# An antibody Fv against a Rhodobacterales aldolase

The target was an aldolase from Rhodobacterales, possibly a single domain of the full protein.

Target sequence: MIHDPPLNAPNGAQVYVLRPRDTLRVDPVPIAQMVDALGEIGAEEAICLKLEDLTRHMRRICDFHNACDFEGLATRARSVVDLGDCIGLPLLAKVARDVVISVRNSDDMAVAATVARLTRIADVALFEVGNMQDQGA

The site comprised a glutamate-rich helical stretch from Ile41 to Arg59, helical residues from Leu126 to Asn131, and the loop from Asp134 to Ala137 that ends the sequence. The binder was an antibody Fv, initially without a reliable pose on the target.

Starting design: VH: EVKLDETGGGLVQPGRPMKLSCVASGFDISLRKMNWVRQSPEKGLEWVAQIRSKGKNYETYYSDSVKGRFTISRDDSKSSVYLQMNNLRAEDMGIYYCTSQRSRLEYWGQGTLVTVSA VL: DVVMTQTPLSLPVSLGDQASISCRSSQSFVDKNGNIYLHWYLQKPGQSPKLLIYKVSIRISGVPDRFSGSGSGTDFTLKISRVEAEDLGVYFCSQALIFPITFGGGTKLEIK

Predicted complex (target, then binder):
């Protein structure tokens, strides 16, 4: 019985990607630089490619944490820091940085807690940013 | 290199089932809509089915001509998409393409031929 | 369903000619932001379709600027300013806003 209605609400309201919830505030400067270099459509494509990279990094973070490979975990978390800064997601970059710090402090409980938080914040970024602009079939 | 590889096509009698598989390499399908599109001389290009990403709860959509008979599914951990085709008919004959999509069908596989003949 | 009608079905040309392919839809398909999900594909002999132009006029990376797309409402056009041998094949338009995704019947670009 599940027919998929359009995810856009019937009220017709449209929220652009640049206004996420408070937990995902966007720094507009990196995106503005992309638009200057690539145009609006090119910047959209570049952001989509960065979100695909984020998906890969988060898979590796999960794998390295499960394997207790904390050096690999920290390396991939640093990549997420760079990615968050690149696309203007400072909370993503901050939480990823907290993972790196927790690994350097050899604090296994903090590593587990920060990886869990990073996973949730990355999921929010992927869900809200990656899916808000595509209204097509 | 970006690639979509379809397998599972062949000759099948009317009323019988067949399952197609598609394996992606060189890119991550997890944020993409994935489709099956078929091509025949009679109907040209015809969209068959779509499955949305995890962010859209893996929602599925079907053309009216296959609804109730075909099931699309995906396994992102294997970079794979599947099409289970039940109760095949002569009108289902054609080359079946796996495609990766955002707003447009950006990547296409080479296709796998489905022949339905008594 | 949105019916996509292409004309002509066959377009014989000499190399270096301009080619113009029409795609007409049975209804408008514009999203809330004004995007028109009209796409053009080229299928060369023995190959699968490949995306050429998306959202009416935006060329995919690597597509030469002799290809241009235009149109609005229900009428769309693909133009090739100087046809080269690598341009030969079947061109399809498509709309991808309204389920089901639909395609035009194709236009075969071929040498006279």
């Amino acid at each position: 019985m599940i027919h998929d209605p359009p995810l856009n609400a019937p009220n017709g309201a449209q929220v652009y990607v640049l206004r996420p919830r408070d937990t995902l505030r966007v720094d507009p400067v990196p995106i503005a630089q992309m638009v200057d270099a690539l145009g609006e459509i090119g910047a959209e494509e570049a952001i989509c490619l960065k979100l695909e990279d984020l998906t890969r990094h988060m898979r590796r973070i999960c794998d390295f944490h499960n394997a207790c490979d904390f050096e690999g975990l920290a390396t991939r978390a640093r990549s997420v820091v760079d990615l968050g800064d690149c696309i203007g997601l400072p909370l993503l970059a901050k939480v990823a940085r907290d993972v790196v710090i927790s690994v350097r402090n050899s604090d296994d409980m903090a590593v587990a807690a920060t990886v869990a938080r990073l996973t949730r914040i990355a999921d929010v970024a992927l869900f809200e940013v990656g899916n808000m602009q595509d209204q097509g079939a | 290199e970006v690639k979509l590889d379809e397998t599972g096509g062949g000759l099948v009698q009317p009323g019988r089932p067949m399952k197609l598989s598609c394996v992606a390499s060189g890119f991550d399908i997890s944020l993409r809509k994935m489709n099956w599109v078929r091509q025949s001389p009679e109907k040209g290009l015809e969209w068959v089915a779509q499955i949305r990403s995890k962010g859209k709860n893996y929602e599925t959509y079907y053309s009216d001509s296959v609804k109730g008979r075909f099931t699309i599914s995906r396994d992102d951990s294997k970079s794979s998409v599947y099409l289970q085709m039940n109760n095949l008919r002569a009108e289902d004959m054609g080359i079946y393409y796996c495609t990766s999509q955002r707003s447009r069908l950006e990547y296409w596989g080479q296709g796998t031929l489905v022949t339905v003949s008594a | 369903d949105v019916v996509m009608t292409q004309t002509p079905l066959s377009l014989p040309v000499s190399l270096g000619d301009q080619a113009s392919i029409s795609c007409r839809s049975s209804q408008s398909f514009v999203d809330k932001n004004g995007n028109i999900y009209l796409h053009w594909y080229l299928q060369k002999p023995g190959q699968s379709p490949k995306l050429l132009i998306y959202k009416v006029s935006i060329r995919i990376s690597g597509v030469p600027d002799r290809f241009s797309g235009s149109g609005s409402g229900t009428d769309f056009t693909l133009k090739i300013s100087r046809v080269e041998a690598e341009d030969l094949g079947v061109y399809f338009c498509s709309q991808a806003l309204i389920f089901p995704i639909t395609f035009g019947g194709g236009t075969k670009l071929e040498i006279k």

Every structure and binding outcome here was computed, and none was measured. H: and L: mark the binder's heavy and light chains, and unprefixed residues belong to the target. Numbering runs sequentially along each chain. Each candidate was built on, and compared with, the working design, meaning the best one up to that point.

## 1. H:D28R + H:K56L

These swaps reversed a charge in CDR-H1 and removed one in CDR-H2. Without a reliable pose, neither old residue had identifiable partners. Introduced into the binder, the pair left predicted affinity about the same. The pose remained uncertain, so contacts offered no explanation, and the starting design stayed in place.

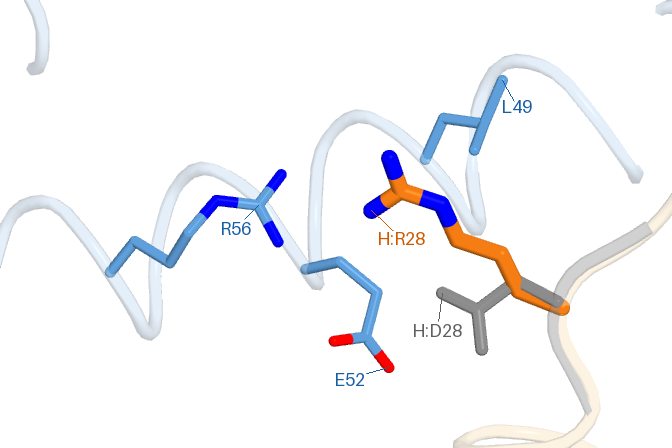
H:D28R near Leu49, Glu52 and Arg56, with the old binder overlaid on the new pose, the old side chain gray, the new one orange and target residues blue. In every panel, a dashed line is a polar contact in that particular model; the text follows the consensus of the predictions, so the two can differ.

## 2. L:Y37T + L:F99L

Aromatic residues in CDR-L1 and CDR-L3, neither with known contacts, gave way to smaller ones. Carrying these swaps, the binder formed a weaker predicted interaction than the working design. There was still no dependable pose to explain why, and both were dropped.

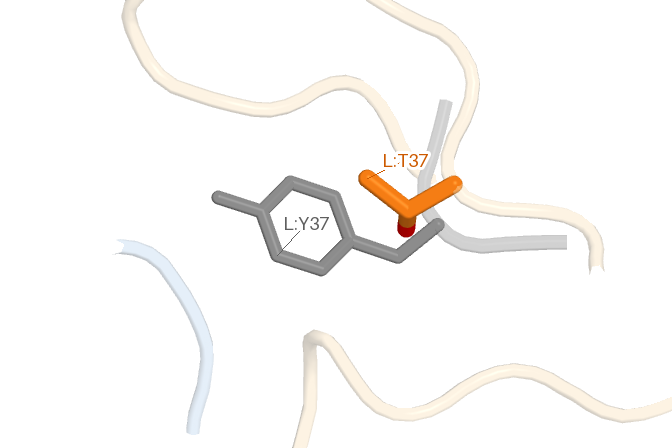
L:Y37T, with the old binder overlaid on the new pose and no target residue near enough to draw.

## 3. H:R32Y + H:G55P + L:Y37I

This candidate altered CDR-H1, CDR-H2 and CDR-L1, again at residues with no assignable partners. The combination appeared to enhance modeled binding, and it became the working design.

A credible pose emerged, with H:Pro55 resting against Leu126, while H:Tyr32 and L:Ile37 made no consistent contact. Replacing flexible glycine with proline may have steadied CDR-H2 and supplied a nonpolar surface, but no swap could be credited individually.

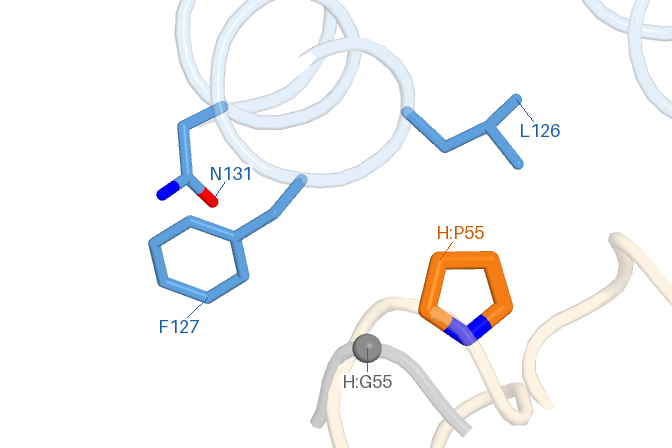
H:G55P beside Leu126, Phe127 and Asn131.

## 4. L:Y54R + L:I58P

Framework residue L:Tyr54 had hydrogen-bonded to Glu44, and L:Ile58 in CDR-L2 had packed against Ile41. The model said that replacing them weakened the interface, and the swaps were discarded.

The pose became uncertain again. Although arginine could in principle pair with Glu44, losing the tyrosine ring or constraining the loop with proline may have disturbed the fit around Ile41 and Glu44.

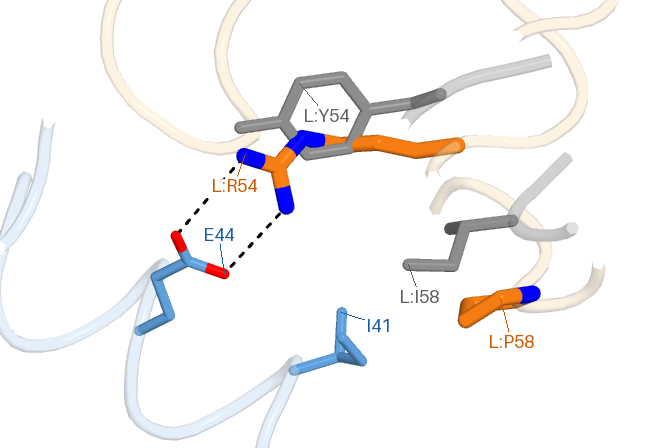
L:Y54R + L:I58P with Ile41 and Glu44.

## 5. H:D28I + L:L97F + L:F99Y

H:Asp28 had no consistent partner. In CDR-L3, L:Leu97 had only grazed Gln135, Gly136 and Ala137, while L:Phe99 lay against Ala137. Together the swaps improved predicted affinity, and all were carried forward.

H:Ile28 packed against Glu52, Thr55 and Arg56, L:Phe97 settled on Gly136, and L:Tyr99 kept the Ala137 contact. H:Tyr32 gained a hydrogen bond to Glu52 and H:Lys33 one to the Gln135 backbone. H:Arg52 exchanged a hydrogen bond to the Gly136 backbone for a salt bridge with Asp134, while CDR-H2 lost packing on Leu126 and Phe127.

Isoleucine plausibly suited the helix because it could cover the nonpolar parts of polar side chains without placing an acid beside Glu52. Glycine, lacking a side chain, left room for a ring to lie flat. The individual contributions remained unresolved.

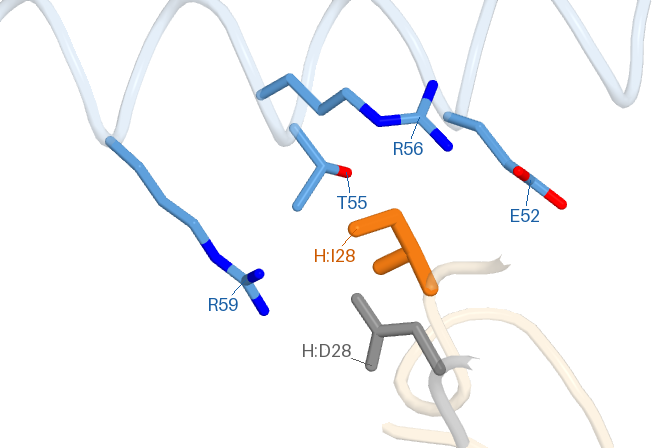
H:D28I beside Glu52, Thr55, Arg56 and Arg59.

## 6. L:I37F + L:I58N

L:Ile37 had packed against Gln135, and L:Ile58 against Ile41. With these swaps, the binder's computed interaction was weaker than the working design's, so neither was kept.

L:Phe37 reached both Gln135 and Gly136, but L:Asn58 only brushed Ile41. A polar amide is a poor partner for isoleucine, which may have outweighed the ring's added contact, though the ring itself could also have been unfavorable.

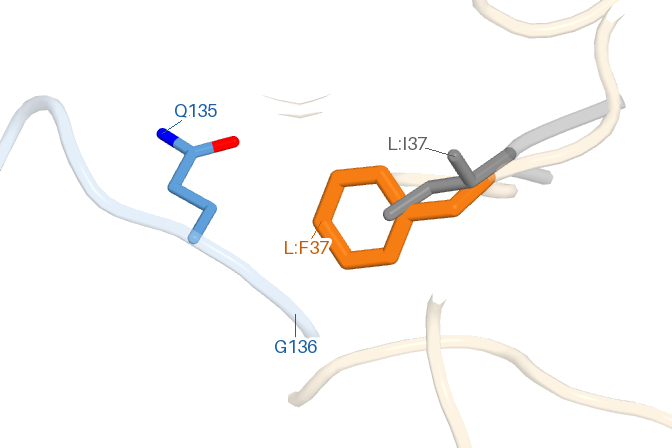
L:I37F with Gln135 and Gly136.

## 7. H:I28V + L:N35Y + L:I101P

H:Ile28 had spanned Glu52, Thr55 and Arg56. L:Asn35 in CDR-L1 had skimmed Gln135, and L:Ile101 in CDR-L3 had packed on Ala137. Modeled together, the swaps appeared to impair binding and were set aside.

The shorter H:Val28 retained only Thr55, L:Tyr35 found no lasting partner, and L:Pro101 scarcely reached Ala137. H:Leu31 moved from Leu51 to Leu126, and L:Ile37 left Gln135. New hydrogen bonds from H:Gly26 to Arg56 and from H:Arg52 to the Asp134 backbone apparently did not offset the thinner packing.

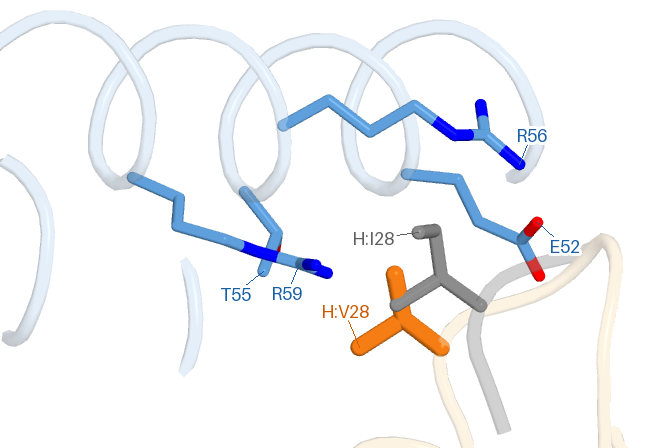
H:I28V beside Glu52, Thr55, Arg56 and Arg59.

## 8. L:D31N + L:N35F + L:F97W

In CDR-L1, L:Asp31 had no regular contact and L:Asn35 only a marginal one with Gln135, while L:Phe97 covered Gly136. The model said these swaps greatly weakened the interface, and the working design stood.

The new residues made much the same contacts as the old. L:Ile37 lost Gln135, and H:Arg102 gained a hydrogen bond to the Cys48 backbone. Larger rings may have crowded the terminal loop, but the contacts did not explain so large a decline.

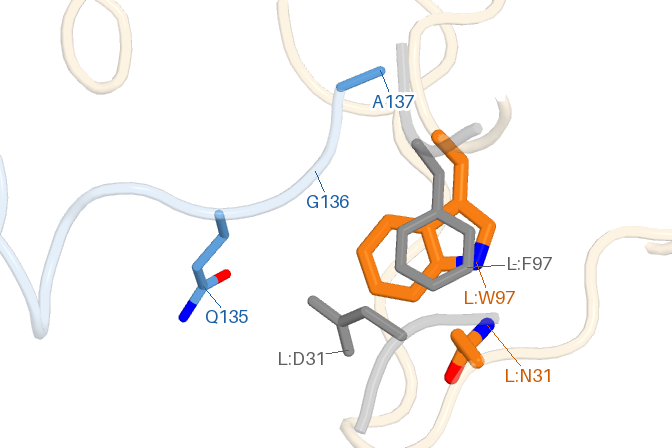
L:D31N + L:F97W near Gln135, Gly136 and Ala137.

## 9. H:I28F + H:R102I + H:S103G

H:Ile28 had lain across Glu52, Thr55 and Arg56. In CDR-H3, H:Arg102 had packed on Cys48 and hydrogen-bonded to Gln133, while H:Ser103 had packed against and hydrogen-bonded to Glu44. Introduced together, the swaps severely compromised predicted affinity and were rejected.

No reliable pose remained. Isoleucine and glycine could not supply those side-chain hydrogen bonds, and a positive charge facing an acidic helix was gone. Phenylalanine may also have been too bulky at H:28.

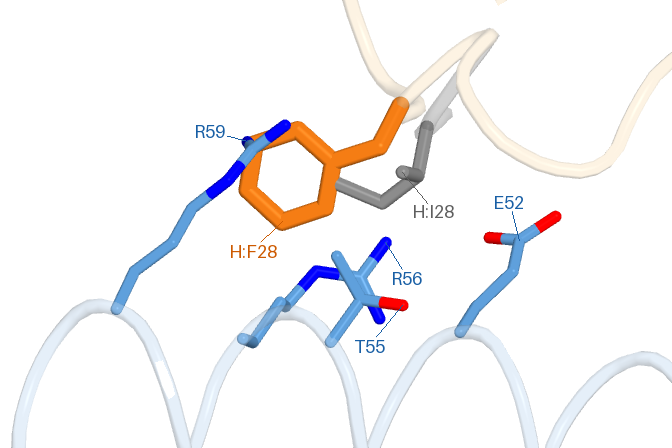
H:I28F near Glu52, Thr55, Arg56 and Arg59, with the variant overlaid on the earlier design's pose.

## 10. H:K54N + H:Q101P

H:Lys54 in CDR-H2 had no stable partner, and H:Gln101 in CDR-H3 had just touched Ala137. Carrying this pair, the binder formed a far stronger predicted interaction and became the working design.

H:Asn54 only grazed Phe127, and H:Pro101 made no consistent contact. The gains lay elsewhere: H:Tyr32 packed on Cys48 as H:Arg102 left it, H:Gln50 hydrogen-bonded to the Ala137 backbone, and H:Pro55 packed on Asn131. The effect was probably indirect, perhaps through proline restraining CDR-H3 or asparagine favoring the CDR-H2 turn.

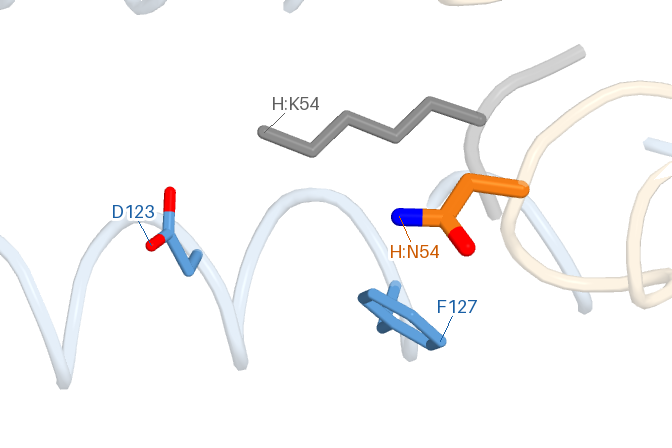
H:K54N near Asp123 and Phe127.

## 11. L:I37F + L:I58N + L:S61H

L:Ile37 and L:Ile58 still rested on Gln135 and Ile41, respectively, while L:Ser61 in CDR-L2 had no persistent contact. Modeled as a set, the swaps appeared to impair binding sharply and were not retained.

The pose was no longer dependable. Disturbed light-chain packing was a possible cause, but there were no contacts to confirm it.

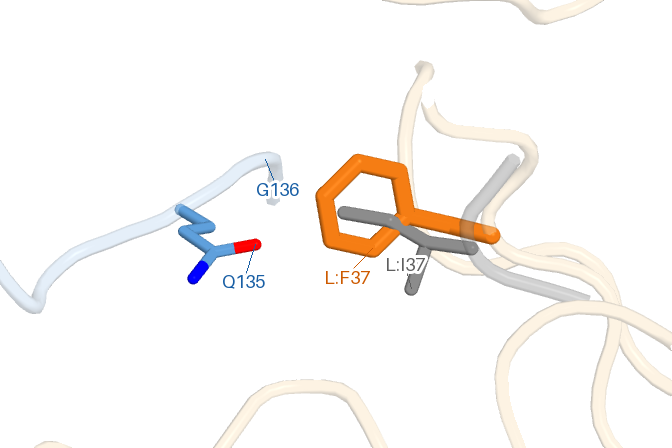
L:I37F near Gln135 and Gly136, with the variant overlaid on the earlier design's pose.

## 12. L:N35Y + L:Y54F + L:K55P

L:Asn35 had brushed Gln135. L:Tyr54 had packed on Ile41 and Glu44 and hydrogen-bonded to the latter. L:Lys55 in CDR-L2 had linked helix and loop through a salt bridge with Glu44 and a hydrogen bond to Gln135. The model said the swaps weakened the interface substantially, and they were dropped.

L:Tyr35 packed on Glu40 and L:Pro55 on Ile41, but L:Phe54 lost steady contact. The heavy chain shifted too: H:Ser103 switched from Glu44 to Glu45, and H:Pro55 gained contacts with Gly130 and Asn131. Hydrogen bonds from H:Gln50 to Ala137 and from H:Lys56 to Asn131 disappeared. Stripping Glu44 of its hydroxyl and charged partners was a likely cause.

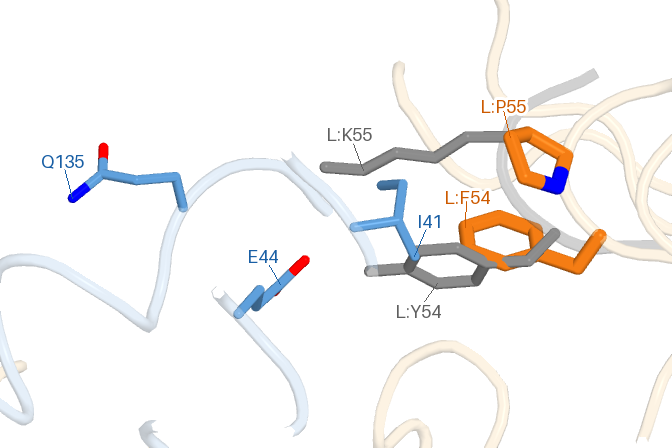
L:Y54F + L:K55P with Ile41, Glu44 and Gln135.

## 13. L:I36T + L:I37F + L:Y99F

L:Ile36 in CDR-L1 had no regular target contact, L:Ile37 had packed on Gln135, and L:Tyr99 on Ala137. In the binder, these swaps gave a much lower predicted affinity, and none was adopted.

L:Thr36 stayed clear of the target, L:Phe37 covered Gln135 and Gly136, and L:Phe99 kept Ala137. However, L:Tyr54 lost Glu44, and H:Gln50 lost its hydrogen bond to Ala137. This suggested that local packing survived at the expense of the wider fit.

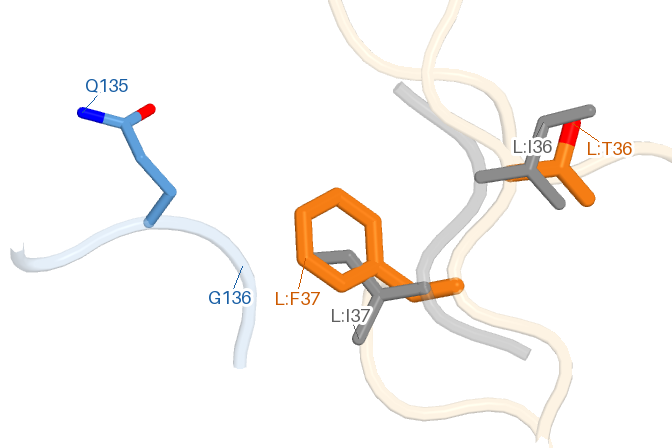
L:I36T + L:I37F near Gln135 and Gly136.

## 14. L:I37F + L:I58N

The pair from candidate 6 returned on the newer working design, replacing the isoleucines that touched Gln135 and Ile41. The resulting interaction was predicted to be weaker, and the working design remained.

L:Phe37 again reached Gly136 as well as Gln135, and L:Asn58 now packed on Ile41, so lost Ile41 contact could not be the whole explanation. L:Tyr54 lost Glu44, as in candidate 13, and H:Ser103 stopped packing against it. The shared phenylalanine may have displaced the light chain, though it was never tested alone. Candidate 11 differed only by L:S61H and fared much worse, implicating that histidine in this background.

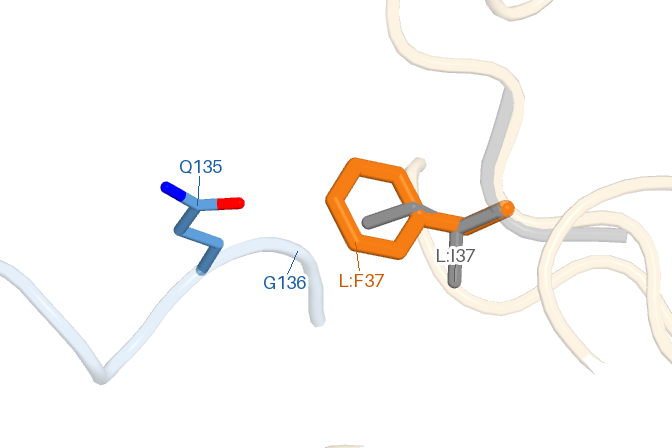
L:I37F with Gln135 and Gly136, with the old binder overlaid on the new pose.

## 15. H:Y32S + H:K33T + H:R104K

H:Tyr32 had packed on Cys48 and Glu52 and hydrogen-bonded to Glu52. Its CDR-H1 neighbor H:Lys33 had salt-bridged Asp134, hydrogen-bonded to the Gln135 and Ala137 backbones, and packed on Ala137. H:Arg104 in CDR-H3 had lain against Ile41 and Glu45, forming a salt bridge with the glutamate. In the model, the swaps appeared to impair binding severely and were discarded.

No credible pose survived. Serine and threonine were probably too short to reach the old partners, and lysine kept arginine's charge without its broad, flat end.

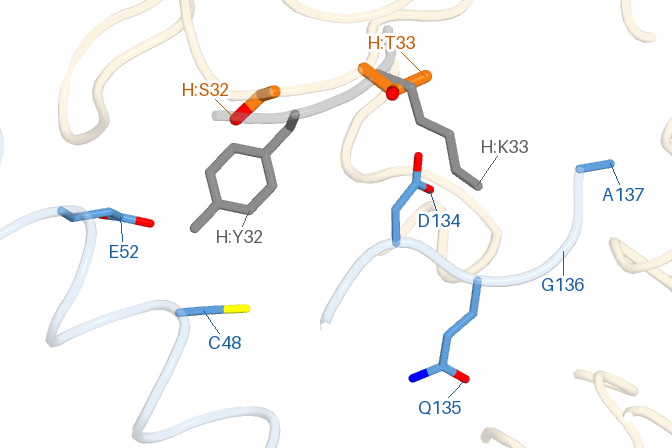
H:Y32S + H:K33T near Cys48, Glu52 and Asp134 through Ala137, with the variant overlaid on the earlier design's pose.

## The final design and what the target favored

Candidate 10 was the overall best, with a confidently modeled interface and far better predicted binding than the start. It carried H:D28I + H:R32Y + H:K54N + H:G55P + H:Q101P + L:Y37I + L:L97F + L:F99Y.

Final design: VH: EVKLDETGGGLVQPGRPMKLSCVASGFIISLYKMNWVRQSPEKGLEWVAQIRSNPKNYETYYSDSVKGRFTISRDDSKSSVYLQMNNLRAEDMGIYYCTSPRSRLEYWGQGTLVTVSA VL: DVVMTQTPLSLPVSLGDQASISCRSSQSFVDKNGNIILHWYLQKPGQSPKLLIYKVSIRISGVPDRFSGSGSGTDFTLKISRVEAEDLGVYFCSQAFIYPITFGGGTKLEIK

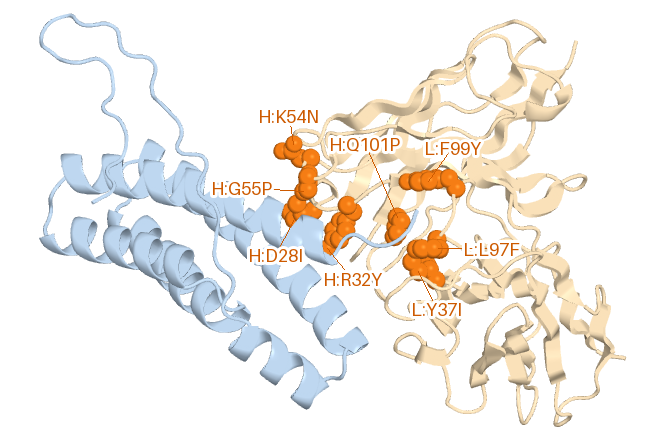
The final complex, with the target pale blue, the binder pale orange and side chains that differ from the start as orange spheres.

Along the acidic helix, the predictions favored positive charges and hydroxyl groups: L:Lys55, L:Tyr54 and H:Ser103 at Glu44, H:Arg104 at Glu45, and H:Arg102 and H:Tyr32 at Glu52. Medium-sized aliphatic residues supplied packing, with L:Ile58 on Ile41, H:Leu105 on Leu49, H:Leu31 on Leu51 and H:Ile28 across Glu52, Thr55 and Arg56.

At the terminal loop, they favored H:Lys33 and H:Arg52 against Asp134, and backbone hydrogen bonds to Ala137 from H:Lys33, H:Gln50 and L:Ala96. L:Ile37, L:Phe97, L:Tyr99 and L:Ile101 enclosed that loop, which might be less accessible if the full protein continues past Ala137. Nearby, H:Pro55 packed on Phe127 and Asn131, and H:Lys56 hydrogen-bonded to Asn131. The pair H:Asn54 and H:Pro101 was favored despite little direct contact.

Because swaps came in groups, the cautions apply to combinations. The predictions disfavored those that removed polar partners of Glu44, Glu52 or Asp134, replaced H:Ile28 or L:Ile58, or added aromatic bulk at L:35, L:37 or L:97 beyond that of the final design.